The target is a VWFA domain-containing protein from stony corals (Scleractinia). Its site centers on a largely hydrophobic helix face and a neighboring loop whose backbone is open to hydrogen bonding.

Target sequence: MKSCIWRAVLLSTALCFGKGTLWETQEDVYESFQKIPPLQETKENLMKYFLDRPDYPRGKRYIPYYDITFILDSSASITEANFKLSITTAKNLVTRFDPDTQFAAITFGTNAVVQFKFNSSKVAIESLGKIKYQGGKKNTLDALKKTQNMLLLNHDSGVRDGSRKRVLLVTDGPCERNLNDTTKLQRLIWAAVQIKTLGPELFVVAVGHRIARIQELLLIPSSTDVHFYRVSSMAAFKRLVDGVPTHIAYQDDYFVP

Starting minibinder, 63 residues: MEEFLDRFVRTLDRRGLSDEEIFESFMKLLFALIDAGAFKSISEIHRFMNAFARGMRRRRRRR

The predicted pose of the binder on its target:
């Protein structure tokens, strides 16, 4: 048994880096996620993975239906103007799904607010239009907890058992916390894992040329390769979504004779 | 990794642990492995978390 090698590795890590964690000791890895890919590449990933639009027509089979949750950052760093752009962008995203899709929305500042529960695209667009900017701190943890408790696990939320579920978090940075206290970061990751065990895919759009403490966002999405999107600004995110066709004509366009 | 986390969930389920208790056990294991440097990349951490999530969904289907 090579147990002394593992003990030596653990001791060496503690001595060289103190109590270094993955995100404290791997700066080069986290720096790569600051790079913003070409907008077209991000648009293609969003279409393929968030909107579930395949690169080629599928065979004749059951087409799934979706319950989509928007989690929109409404904190002070976003600004009211950019928050309004995120609302417009969410409305445009609604029109990119098939008509049987349902939508719910949460916004967050110092606290998260369930703005509306799962409902049709028409009701969702109207309800998005009524949402007010909050300001304040960035309480991402409260938003994830309310997504789970008030939307996904709540029978009165309009959530449908047979739906595929996707959650889109749009934010410019990590959850507000005391940097001397790792407990809130651990609970944030816990909340993300809890949502994932319910079946939803969890997506993150990180908005800004540079994201402070980006490593704290990287474990929230279901993956970093197809569930984590970088855009330079909220205006860029809106332009990306505006370039997506309004919805997929799923049966006739996706069958290959 | 998939097989390990399926066995992890099944073992705790057979011992009568609740969903919350199984979650707490997993989260302790996850952070201990991160602190020990057991993961080579962020992608590997995601695969570990996703394997746990699949094990929990399999548990729900059994109940």
């Amino acid at each position: 048994m090579k147990s002394c090698i593992w003990r030596a590795v653990l001791l060496s890590t503690a001595l060289c880096f103190g109590k270094g964690t993955l995100w404290e000791t791997q700066e080069d890895v986290y720096e790569s996620f600051q790079k913003i890919p070409p907008l077209q590449e991000t648009k293609e990933n969003l279409m393929k993975y968030f909107l579930d639009r395949p690169d080629y027509p599928r065979g004749k089979r059951y087409i799934p239906y979706y319950d989509i949750t928007f989690i929109l950052d409404s904190s002070a760093s976003i600004t009211e103007a950019n928050f309004k752009l995120s609302i417009t962008t969410a409305k445009n995203l609604v029109t990119r799904f098939d008509p049987d899709t349902q939508f719910a929305a949460i916004t967050f500042g110092t606290n998260a607010v369930v703005q509306f529960k799962f409902n049709s695209s028409k009701v969702a667009i109207e309800s998005l239009g009524k949402i007010k900017y909050q300001g304040g701190k960035k309480n991402t943890l409260d938003a994830l907890k309310k997504t789970q408790n008030m939307l996904l696990l709540n029978h009165d939320s309009g959530v449908r058992d047979g739906s595929r579920k996707r959650v889109l978090l749009v934010t410019d940075g990590p959850c507000e916390r005391n940097l001397n206290d790792t407990t809130k970061l651990q609970r944030l990751i816990w909340a993300a894992v809890q949502i994932k065990t319910l079946g939803p895919e969890l997506f993150v759009v990180a908005v800004g040329h540079r994201i402070a403490r980006i490593q704290e966002l990287l474990l929230i999405p279901s993956s970093t390769d197809v569930h984590f999107y970088r855009v330079s600004s909220m205006a860029a995110f809106k332009r990306l979504v505006d370039g997506v066709p309004t919805h997929i004509a799923y049966q006739d366009d996706y069958f290959v004779p | 990794m998939e097989e390990f986390l399926d066995r992890f969930v099944r073992t705790l389920d057979r011992r009568g642990l609740s969903d919350e208790e199984i979650f707490e056990s997993f989260m302790k294991l996850l952070f201990a492995l991160i602190d020990a440097g057991a993961f080579k990349s962020i992608s590997e951490i995601h695969r570990f978390m996703n394997a746990f999530a699949r094990g929990m969904r399999r548990r729900r289907r059994r109940r």

The binder's second helix lies against target Q186, I189, W190 and V193, while its third runs from the L218–S223 stretch to T197. All structures and binding effects described here are computed rather than measured. Each step mutates the reference, meaning the best binder so far.

## Step 1

What does I42->V + M49->W do to the starting design?

Predicted affinity falls sharply, and the pair is dropped. Binder I42 originally rests against target Y30 and L218, and M49 against V193 and L219. The variant cannot be placed reliably, so a gap left by valine or crowding by tryptophan is only a guess.

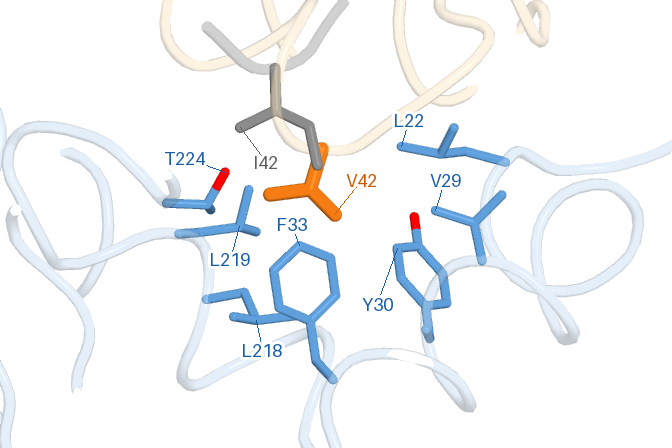
Binder I42->V near target Y30 and L218, with the old side chain gray, the new one orange and target residues blue. Dashes in these pictures mark polar contacts in a single prediction; some don't hold up in repeat predictions, and the text doesn't count them.

## Step 2

How does E24->L + I34->E + F52->H fare?

It is predicted to be very damaging. In the reference, binder E24 meets target W190, I34 grazes L22, and F52 covers V193 and T197. No dependable pose emerges, though polar replacements at 34 and 52 may suit their hydrophobic neighbors poorly.

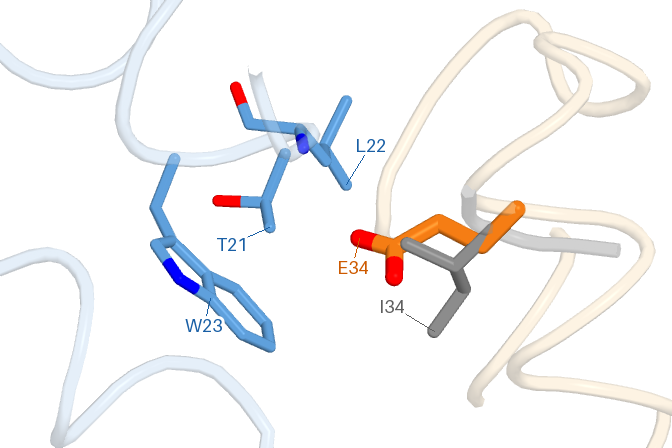
Binder I34->E, overlaid on the earlier pose, beside target T21, L22 and W23.

## Step 3

What follows from H46->L + R60->Q?

The variant is predicted to bind far more weakly, and its placement is uncertain. Binder H46 normally hydrogen-bonds to the target backbone at L218, P221 and S222, as R60 does at T197. Leucine's side chain cannot form such bonds and glutamine has less reach than arginine, so either could contribute.

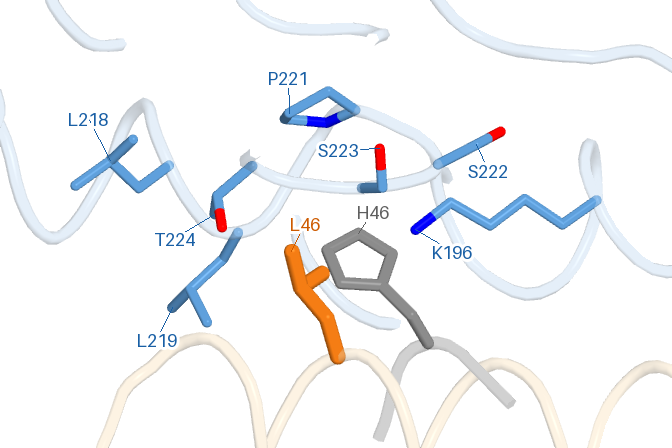
Binder H46->L among target L218, P221 and S222.

## Step 4

What is the effect of I34->N + N50->Q?

Predicted affinity falls. Binder N34 turns a glancing contact with target L22 into a backbone hydrogen bond and touches T21 and W23, while Q50 keeps the bond to S222. However, the binder shifts: its I45 and M49 leave target L219, and A53 leaves K196. That lost packing may outweigh the new bond.

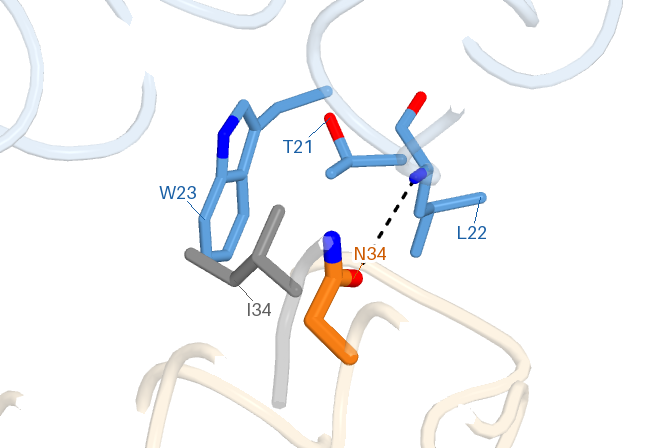
Binder I34->N beside target T21, L22 and W23.

## Step 5

How does F23->Y + H46->N compare with the reference?

It is predicted to impair binding, so the starting design stays. Binder Y23 keeps phenylalanine's contacts and adds a hydrogen bond to target T197. The shorter N46 still bonds to target L218 but loses P221 and S222, a plausible source of the penalty.

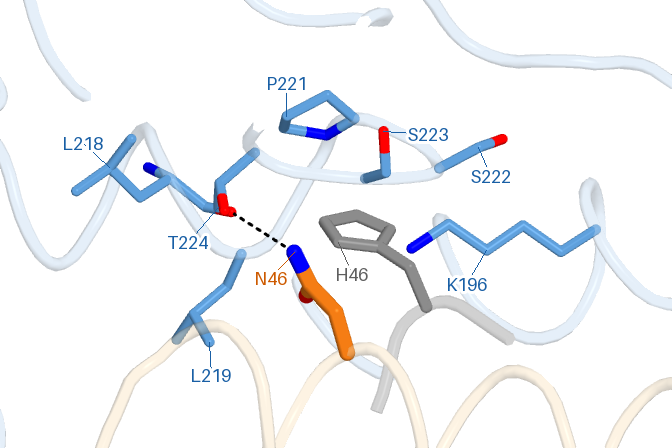
Binder H46->N near target L218, P221 and S222.

## Step 6

What happens with F4->L + S43->T?

Predicted affinity rises, and this becomes the reference. Binder position 4 has no steady target contact before or after, and threonine, like serine, only brushes target T224. Nearby, binder I42 trades target Y30 for F33 and L219. The mutated residues' own contacts do not explain the gain.

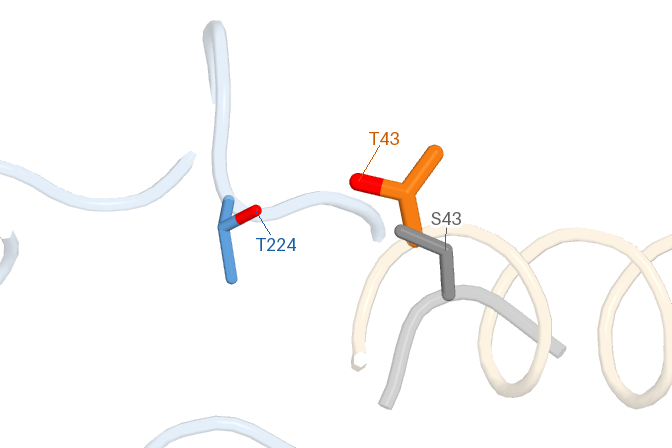
Binder S43->T next to target T224.

## Step 7

Where does R15->L + L29->A lead?

The pair is predicted to be advantageous and is carried forward. Neither original residue holds the target steadily; afterward binder L15 still does not, and A29 just skims target V9. A smaller residue at 29 might let the target's N-terminal helix approach, but the contacts give no clear explanation.

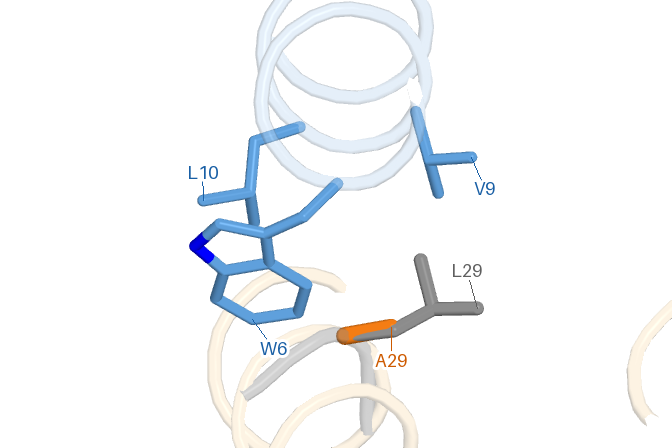
Binder L29->A near target W6, V9 and L10, with the old binder overlaid on the new pose.

## Step 8

What comes of F23->Y + M56->R?

Predicted affinity falls steeply. Binder Y23 hydrogen-bonds to target T197 but leaves V193, while R56 touches T197 as methionine does. Binder M27 also loses target V193, and I42 loses L219. Added polarity may disturb this hydrophobic packing, though the two mutations' shares are unknown.

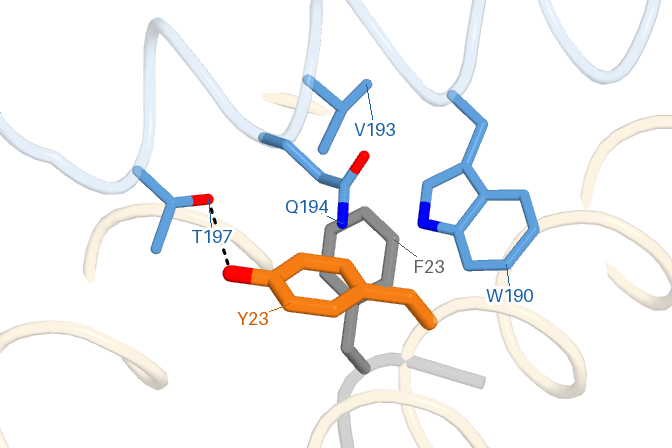
Binder F23->Y against target W190, V193, Q194 and T197.

## Step 9

And what about F23->Y + A32->S?

This variant is predicted to bind more weakly. Binder position 32 makes no lasting target contact either way, and Y23 again exchanges target V193 for a bond to T197, also losing Q194. Tyrosine is never tested alone, but its three pairings suggest that the hydroxyl offers little here.

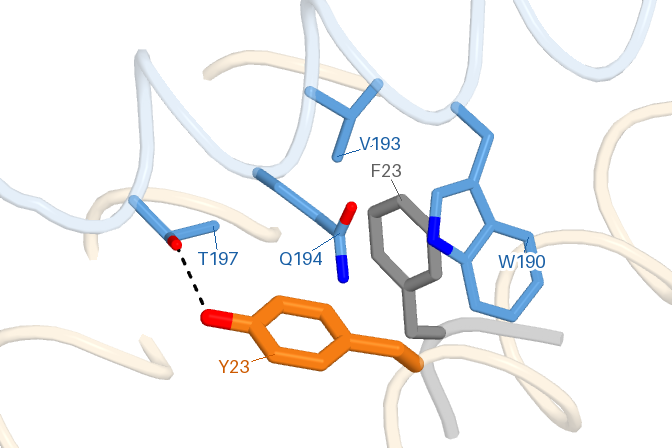
Binder F23->Y with target W190, V193, Q194 and T197 around it.

## Step 10

How does the design respond to H46->N + R47->E + M56->R?

The combination is predicted to be damaging. In a shifted pose, binder N46 bonds to the target backbone at L218, L219 and P221 but misses S222, as in step 5. Binder R56 loses methionine's contact with target T197, and position 47 stays unengaged. Either lost contact could matter.

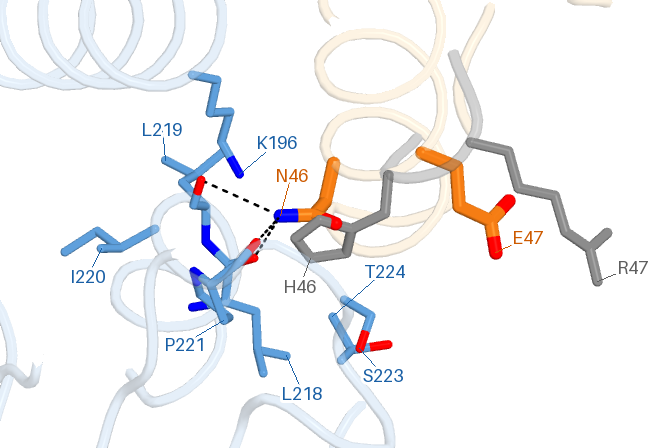
Binder H46->N + R47->E near target L218, L219, P221 and T224.

## Step 11

What does R7->A + D19->E + M49->I change?

It is predicted to improve binding and becomes the reference. Binder I49 keeps methionine's contact with target V193, A7 newly grazes W6, and position 19 has no steady partner. Binder L33 also gains target L10. Isoleucine may offer a more rigid hydrophobic fit, but no mutation can be credited alone.

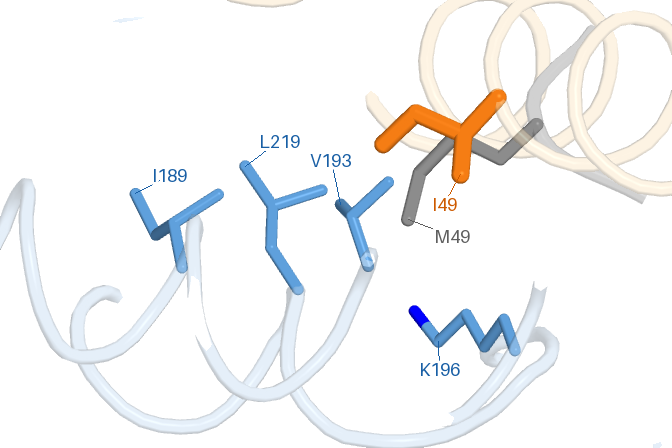
Binder M49->I among target I189, V193, K196 and L219.

## Step 12

What results from F23->V + F39->S + R60->Y?

Much weaker binding is predicted. Binder V23 retains only target W190, giving up V193, Q194 and T197, and Y60 loses arginine's hydrogen bonds to T197. Binder position 39 has no regular target contact in either form. The pose shifts, plausibly because both holds on the target helix loosen together.

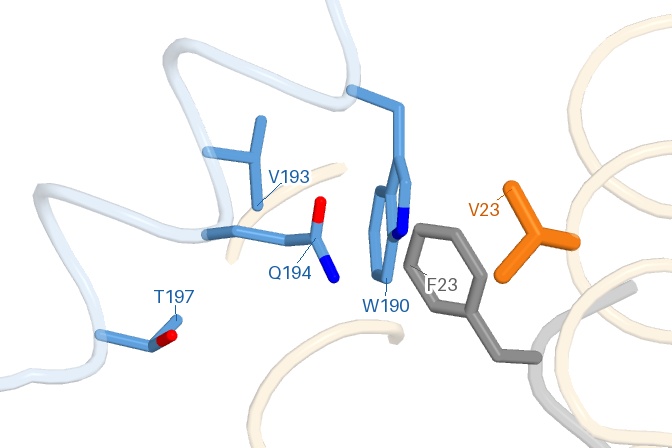
Binder F23->V facing target W190, V193, Q194 and T197.

## Step 13

How does H46->Q + I49->Q turn out?

It is predicted to impair binding severely. Binder Q46 keeps bonds to the target backbone at L218 and P221, but swaps S222 for T224 and leaves L219. Binder Q49 still meets target V193 and adds a bond to K196. That bond may not repay burying a polar amide and losing histidine's ring.

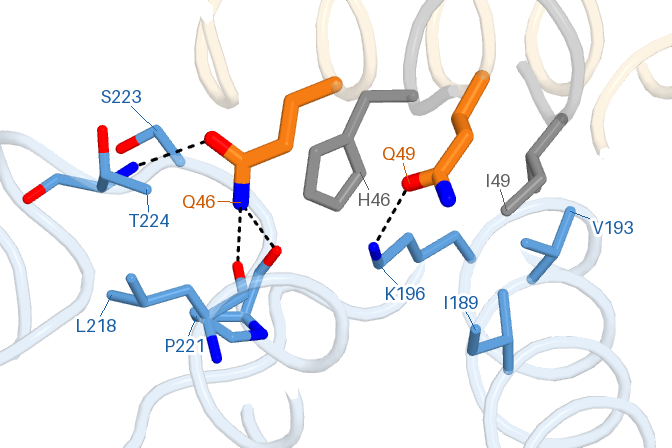
Binder H46->Q + I49->Q near target V193, K196, L218 and P221.

## Step 14

What does L15->A + I49->M bring?

Predicted affinity falls. Binder L15, which by now leans on target K2, loses that contact as alanine. The restored M49 still touches target V193, but binder L33 loses target L10 and I45 loses L22. The L10 contact arrives with I49 in step 11, hinting that this position influences packing elsewhere.

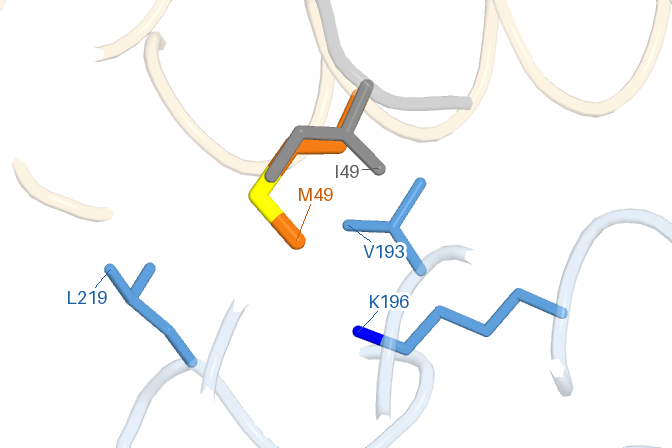
Binder I49->M beside target V193, K196 and L219.

## Step 15

How does E24->F + A53->D perform?

A large fall in affinity is predicted. Binder F24 meets target W190 as glutamate does, while D53 keeps T197 but loses K196, despite their opposite charges. The pose moves, separating binder F23 from target T197 and H46 from S222. Aspartate may be too large and polar for alanine's close fit.

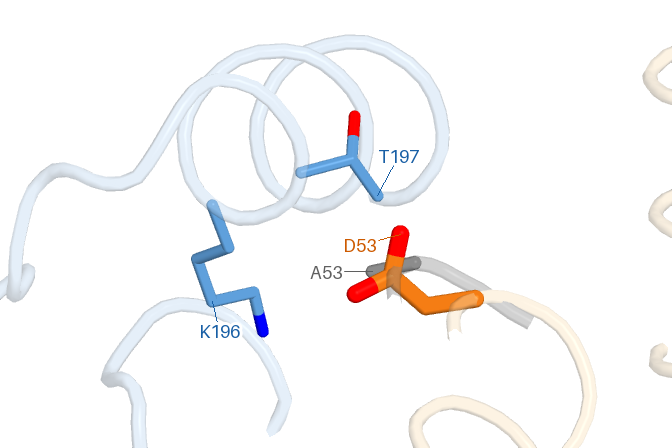
Binder A53->D next to target K196 and T197.

## The resulting design

The overall best is the step 11 design, carrying F4->L + R7->A + R15->L + D19->E + L29->A + S43->T + M49->I. It is predicted to bind far more tightly than the start.

Final sequence: MEELLDAFVRTLDRLGLSEEEIFESFMKALFALIDAGAFKSITEIHRFINAFARGMRRRRRRR

Its confidently modelled interface keeps the original core and extends onto the target's N-terminal helix. There, binder L4, F8, T11, L12, L15, L33 and F48 together cover target K2, S3, W6, L10 and A14.

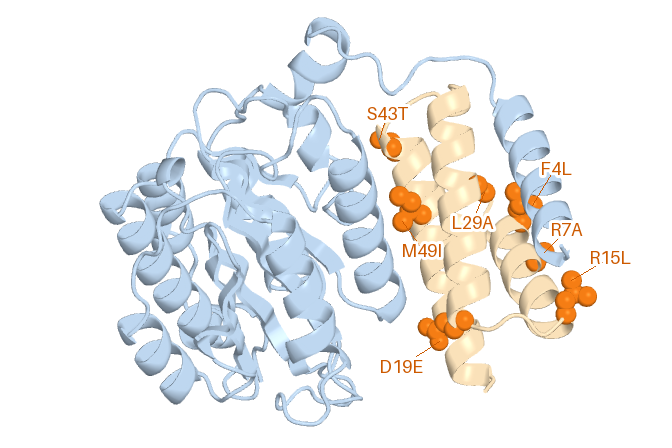
The final complex, with the target pale blue, the binder pale orange and side chains that differ from the start as orange spheres.

## What does this target want from a binder?

The predictions favor a hydrophobic core bordered by hydrogen bonds to the target backbone, though individual preferences are inferred from combined mutations. Against target I189–T197, they favor an aromatic F23, nonpolar M27, F31, I49 and F52, and a small A53. Binder I42 and I45 suit target L218 and L219. Binder H46 and N50 supply bonds around target S222, while the long R57 and R60 reach the backbone at K196 and T197. Mostly nonpolar side chains suit the target's N-terminal helix.

The predictions argue against replacing binder H46 or R60, and against tyrosine or valine at 23, tryptophan or glutamine at 49, and charge at 53 or 56. They also disfavor gaining a hydrogen bond at the expense of hydrophobic packing.